Mutating a helical minibinder against a plant AAA-ATPase

The target, an AAA-ATPase from Pentapetalae or possibly one domain of it: MDMRIELSYCGFEAFKFLAKNYLGIDSHELFETVRQQLEETKMTPADVAENLMPKSGSDDAETCLRRLMKALEEAKEEEMKRKAEEEEKQKEAEKLAKRRRRRKGRKKKWKMVQRRNMKHWRME

The starting design, a minibinder of 63 residues: PSPSSRAARERVLQVARMASPGGDIRRAIRRFIRALERAVRRRPTMKAIRDLRAAREILRELQ

Structure prediction before any mutation:
């Protein structure tokens, strides 16, 4: 349960709005690929818009769309890398906690044995 | 207000609303301003300049 309000990521309808406004197109053969990428990758509408905006006077719609597609692919790769690093850190932390419990238990057992041995050496 | 200024303002509000389902658009507008500043730096088109100006105006009104 997460009741926090956070920035929404760009969906396909928002992307189509941006493509219409910045590229002047309602459809393109690459739209289906972008739709699939947006389902897999978190990117805000602001970042999508930035990638769609022509960077030179000769940029056509295909060039702008392929720039967005590359940015989406790179963002997906970064998220996968971050998740892998987070999982490795959690696995190492779990191993450390498990080792600390075993050492703590062994240390307590050793101290109990030492106290019992000392009692056996005393005179009646 | 000119037709192009009105269009730029509406465009910015639409982008911000799409990013802000809770209704507070200030964070989304700040992010869009940063994206627009990068876009204008790379290529100062009139559309991007108008959008940047409109976004800054909207943020001032909200603060």
């Amino acid at each position: 349960m997460d009741m926090r309000i956070e920035l929404s990521y760009c969906g396909f309808e928002a992307f189509k709005f941006l493509a219409k406004n910045y590229l002047g197109i309602d459809s393109h053969e690459l739209f289906e690929t972008v739709r699939q990428q947006l389902e897999e990758t978190k990117m805000t509408p602001a970042d999508v818009a930035e990638n769609l905006m022509p960077k030179s006077g000769s940029d056509d719609a295909e060039t702008c769309l392929r720039r967005l597609m590359k940015a989406l692919e790179e963002a997906k790769e970064e998220e996968m890398k971050r998740k892998a690093e987070e999982e490795e850190k959690q696995k190492e932390a779990e191993k450390l906690a498990k080792r600390r419990r075993r050492r703590k238990g062994r240390k307590k057992k050793w101290k109990m044995v030492q106290r019992r041995n000392m009692k056996h050496w005393r005179m009646e | 207000p000119s037709p192009s200024s009105r269009a730029a303002r509406e465009r910015v509000l639409q982008v911000a609303r799409m990013a802000s389902p809770g209704g507070d658009i200030r964070r989304a507008i700040r992010r869009f301003i940063r994206a627009l500043e990068r876009a204008v730096r790379r290529r100062p088109t009139m559309k991007a300049i108008r959008d940047l100006r409109a976004a800054r105006e909207i943020l001032r009104e909200l603060q």

The site on the target includes a helical face bearing A14, F17, N21 and Y22, and a helical stretch from P45 to E50. Beside them lie loop residues L7, S8, T44 and M53 to S56. The binder meets this surface with three helices and their connecting loops.

All structures here are predictions, and the binding outcomes are computed from them rather than measured. Each round mutates the binder and compares the result with the template, the best design so far, which is initially the starting design.

The first round makes K47H in the binder's third helix, and the predicted complex seems much more loosely bound. K47 lies against target Y22 and hydrogen-bonds to the backbone of target N21. Histidine is shorter and less flexible, so it may fail to reach that backbone. The variant has no reliable placement on the target, which leaves its own contacts unknown.

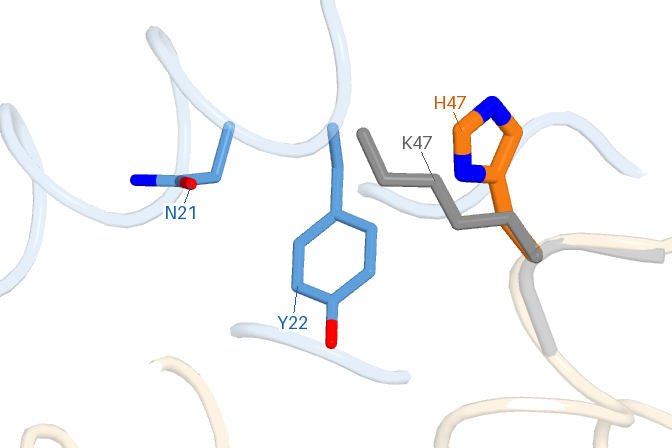
K47H laid onto the template's pose near target N21 and Y22, with the old side chain gray, the new one orange and target residues blue. Here and below, any dashes link polar atoms that lie close in one sampled model; a bond that most other predictions lack is treated as absent in the text.

A19E, in the first helix, is predicted to be affinity-reducing. A19 touches target P45, and its backbone hydrogen-bonds to that of target S8. Glutamate keeps both contacts and also reaches target L7 and T44. Elsewhere, binder M18 gains target P45, and binder T45 replaces R42 against target K55. The added contacts bring no benefit, perhaps because a larger, charged group fits poorly where the backbones come so close.

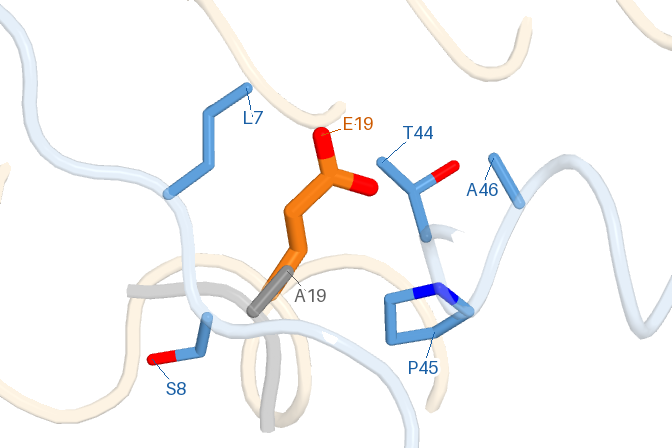
A19E with target L7, S8, T44, P45 and A46.

With L36D, in the second helix, the binder is predicted to bind the target far less tightly. L36 rests against target M53, a pairing of hydrophobic side chains. Aspartate offers a charge in place of that nonpolar surface, a likely reason why the variant cannot be placed with confidence.

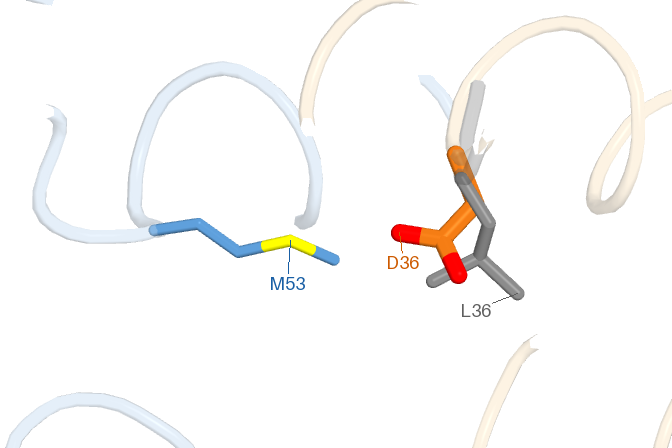
L36D laid onto the template's pose beside target M53.

F32V, also in the second helix, seems to diminish predicted affinity sharply. The ring of F32 covers target A46, and the modelled binding mode becomes uncertain without it. Valine is hydrophobic too, but it is probably too short to fill the same space, and its branched shape is less suited to a helix.

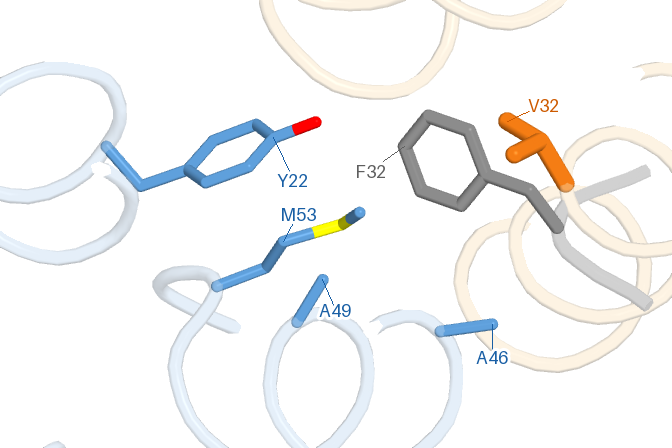
F32V with target Y22, A46, A49 and M53.

With A19L, the modelled complex seems far more loosely bound. Leucine replaces the methyl group next to target P45 with a bulky branch, and no dependable arrangement emerges. Since both a charged and a nonpolar replacement fare poorly, lack of room near target S8 and P45 is a plausible shared cause.

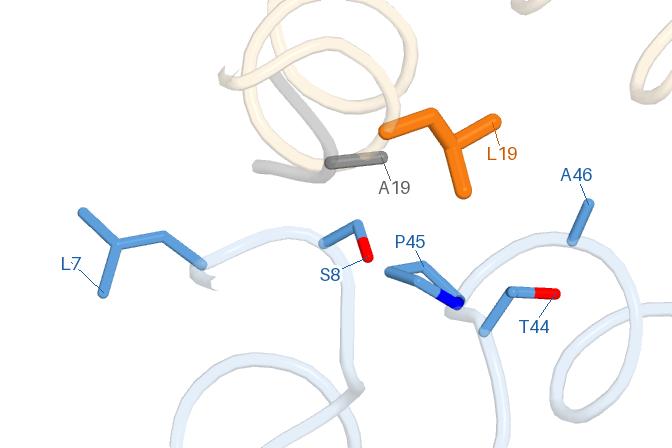
A19L with target L7, S8, T44, P45 and A46.

L36E is computed to be strongly affinity-reducing. Glutamate is longer than aspartate and generally better in helices, yet the variant again has no settled position on the target. Both results suggest that target M53 needs a nonpolar partner, which an acid of either length cannot supply.

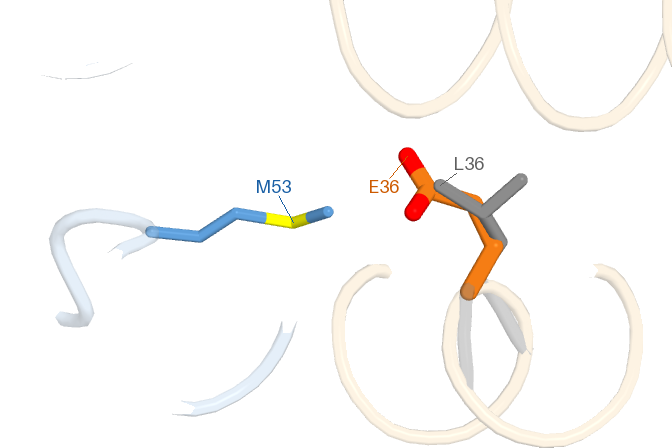
L36E laid onto the template's pose beside target M53.

With A35L, the binder is expected to hold the target much less tightly. A35, in the second helix, sits against target A46 and E50. An alanine in contact with another helix implies a close approach, and leucine may force the two apart. The variant's placement is too uncertain to confirm this.

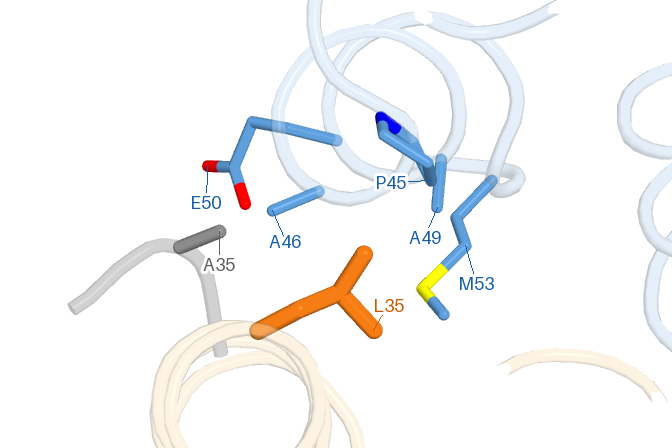
A35L with target P45, A46, A49, E50 and M53.

R31N seems to leave predicted affinity about intact. R31, in the second helix, touches target L7 and T44 and forms a salt bridge with target D47. Asparagine exchanges these for a hydrogen bond to T44, while binder M18 gains contact with target P45. Either the salt bridge contributes little or the new contacts offset its loss. The template keeps R31.

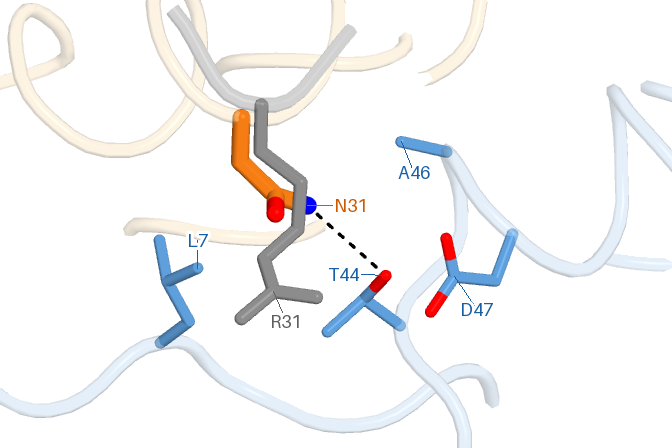
R31N with target L7, T44, A46 and D47.

With R43L, the predicted complex seems much more tightly bound. R43, in the loop after the second helix, lies against target K55 and S56. Leucine keeps these contacts and adds target P54. It plausibly helps by offering nonpolar surface to the proline ring and by removing a positive charge beside K55. The gain comes even though binder V15 loses target P45 and binder R42 loses its salt bridge with target E50. The R43L design becomes the template.

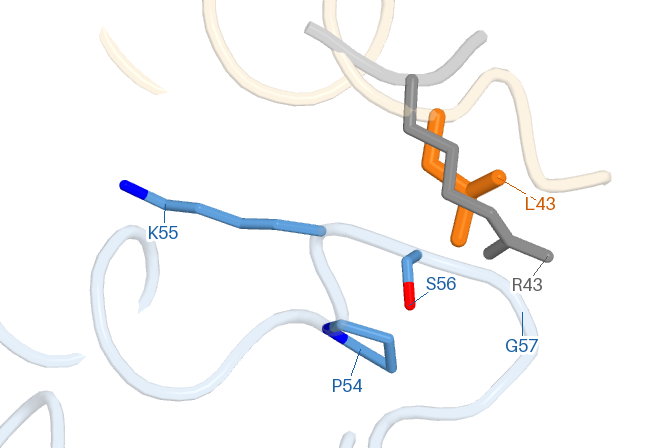
R43L with target P54, K55, S56 and G57.

On this template, A35G is predicted to be strongly affinity-reducing. Glycine removes the methyl group that meets target A46 and E50 and tends to destabilize helices, and the variant finds no reliable fit. Taken with A35L, this suggests a space that needs filling but holds little more than a methyl group.

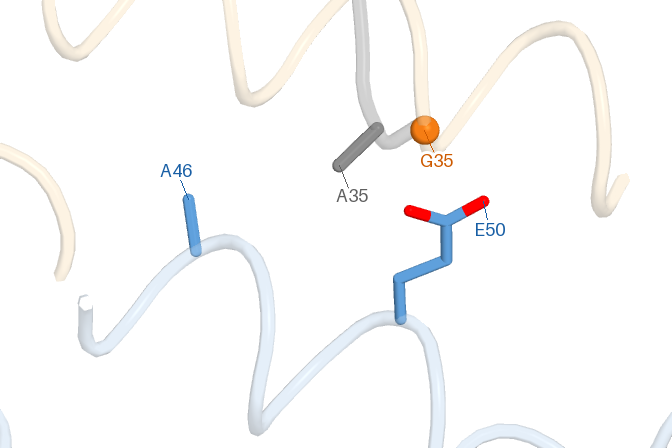
A35G with target A46 and E50.

With A19F, the binder appears in the prediction to bind far less tightly. Phenylalanine touches target P45, as alanine does, and its backbone makes a hydrogen bond to target S8. These contacts do not explain the loss, although the size of the ring fits the idea of a cramped position.

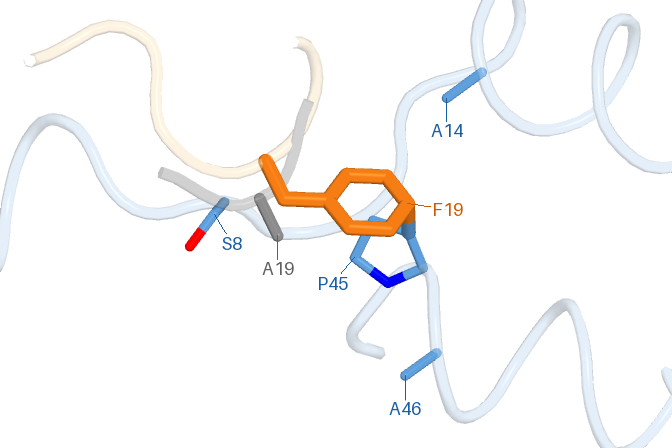
A19F with target S8, A14, P45 and A46.

A19V seems to diminish computed affinity greatly. Valine is only modestly larger than the alanine facing target P45, but it branches right beside the backbone, and the binding mode is left unresolved. Every replacement tried here is larger than alanine and fares worse, which points to tight clearance.

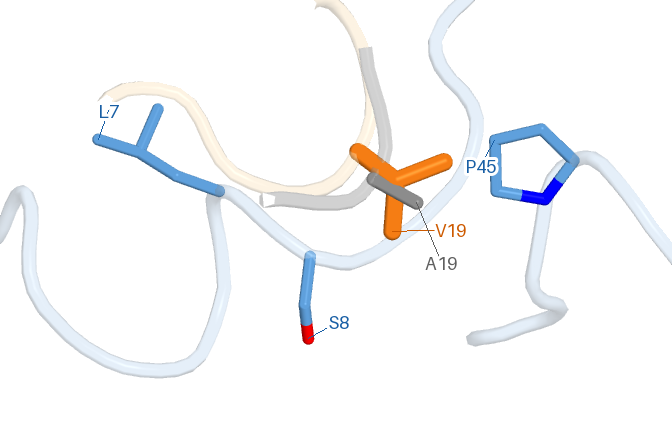
A19V with target L7, S8 and P45.

With F32W, the modelled complex seems more loosely bound. Tryptophan retains the phenylalanine's contact with target A46 and extends to target L18, Y22 and A49, while binder V15 gains target F17. The wider contact does not account for the decline. With valine apparently too small and tryptophan perhaps too large, phenylalanine seems the best match of those tried.

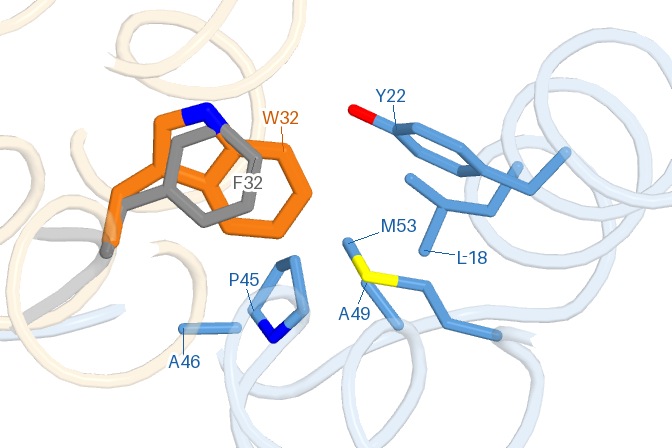
F32W with target L18, Y22, P45, A46, A49 and M53.

R38K, in the second helix, is predicted to be roughly affinity-neutral. Like arginine, lysine lies along target E50 and forms a salt bridge with it, and binder A39 now touches target M53. Conserved charge and similar reach are consistent with so little change. The template keeps R38.

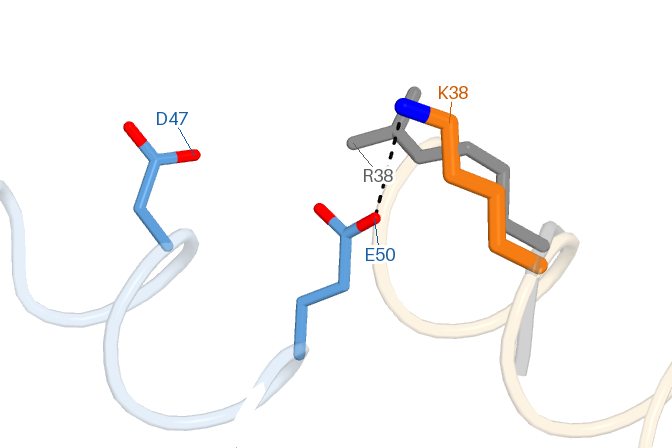
R38K with target D47 and E50.

With R38Y, the binder is expected to bind about as tightly as the template. Tyrosine gives up the salt bridge but stays against target E50 and reaches target K55. Binder F32 gains target Y22 and binder A39 gains target M53, while binder R31 and A35 lose target T44 and A46, respectively. A positive charge thus appears optional here, provided that other contacts remain. The mutation is not carried forward.

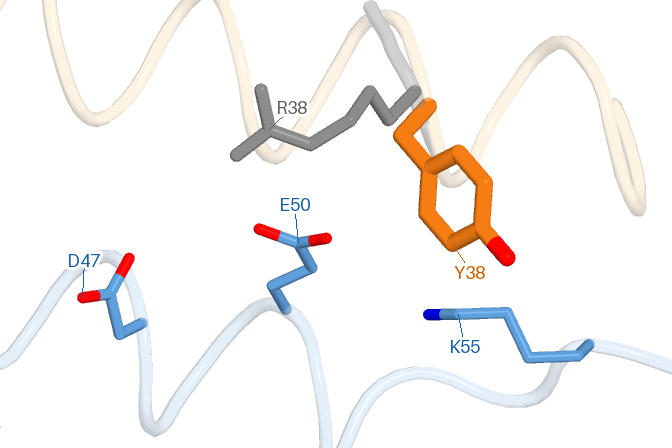
R38Y with target D47, E50 and K55.

M18F, in the first helix, seems to enhance predicted affinity. M18 contacts target A14 and F17, and phenylalanine keeps both while adding target P45. A rigid aromatic ring probably covers this nonpolar patch more fully than a flexible methionine does. The template now carries both R43L and M18F.

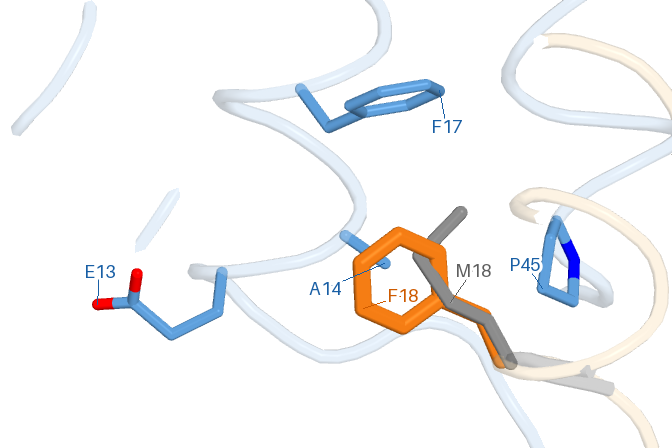
M18F with target E13, A14, F17 and P45.

With G22S, the computed complex seems about as tightly bound as before. This binder position lies in the loop after the first helix, and neither glycine nor serine makes a lasting contact with the target. The loop apparently tolerates a small side chain without profiting from it, and G22 stays.

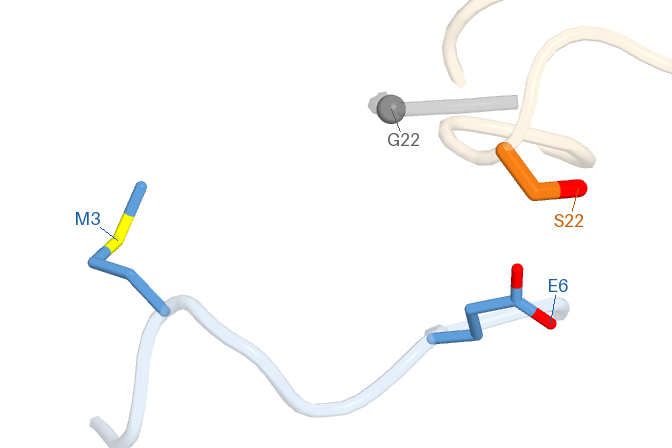
G22S with target M3 and E6.

A8G, in the first helix, is predicted to be about affinity-neutral. Neither residue has a persistent contact with the target. Elsewhere, binder A39 gains target M53 and binder R11 loses target Y22. The contrast with A35G suggests that an alanine's methyl group matters far more when it faces the target. The template keeps A8.

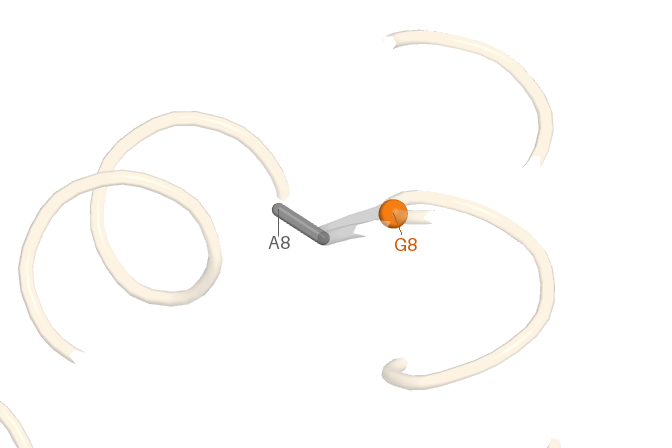
A8G, with no target residue near enough to be drawn.

With Q14F, the binder is predicted to bind the target much less tightly. Q14, in the first helix, touches target F17, and phenylalanine touches both F17 and target A14. Binder V15 gains target A46, but binder F18 loses F17, binder A19 loses target P45 and binder R27 loses target L7. The new ring may compete with F18, one helical turn away, and shift the helix on the target. The template keeps Q14.

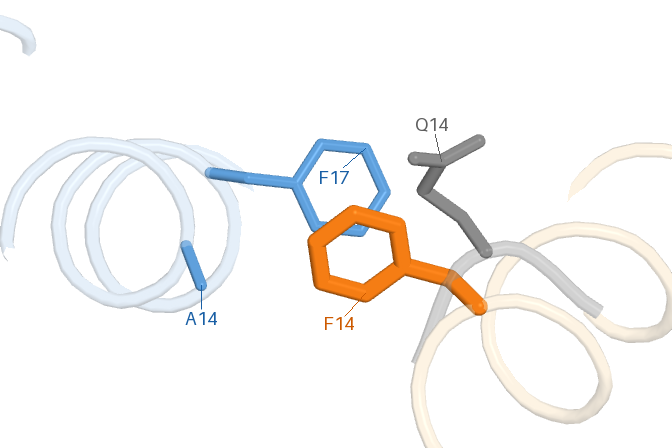
Q14F with target A14 and F17.

The best design overall carries R43L and M18F. Its modelled interface is confident, and it is predicted to bind much more tightly than the starting design.

Its sequence: PSPSSRAARERVLQVARFASPGGDIRRAIRRFIRALERAVRRLPTMKAIRDLRAAREILRELQ

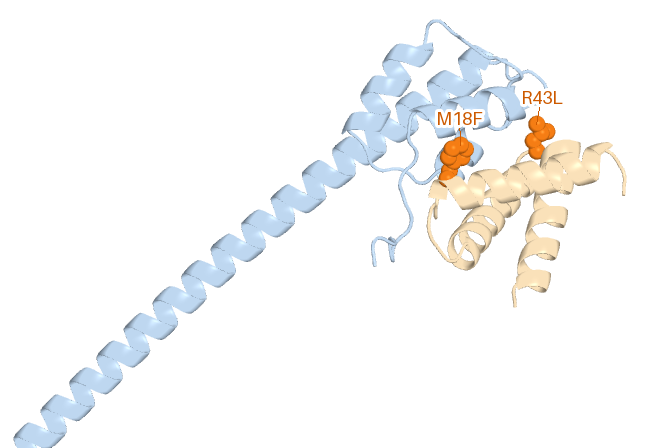
The whole final complex, with the target pale blue, the binder pale orange and the side chains changed by M18F and R43L as orange spheres.

Against this target, the predictions favor nonpolar side chains matched in size to their surroundings. On the binder, that means phenylalanine at 18 over target A14, F17 and P45, phenylalanine at 32 against target A46 and M53, leucine at 36 against target M53, and leucine at 43 along target P54 to S56. They favor alanine at binder positions 19 and 35, where the partners seem to approach most closely, and lysine at 47 to reach the backbone of target N21. The salt bridges from binder positions 31 and 38 appear replaceable, and the small changes tried at 8 and 22 matter little.

The predictions argue against larger residues at binder positions 19 and 35, glycine at 35, valine or tryptophan at 32, acids at 36, histidine at 47, and phenylalanine at 14 beside F18. Extra contacts appear to help only when they fit without disturbing the rest of the interface.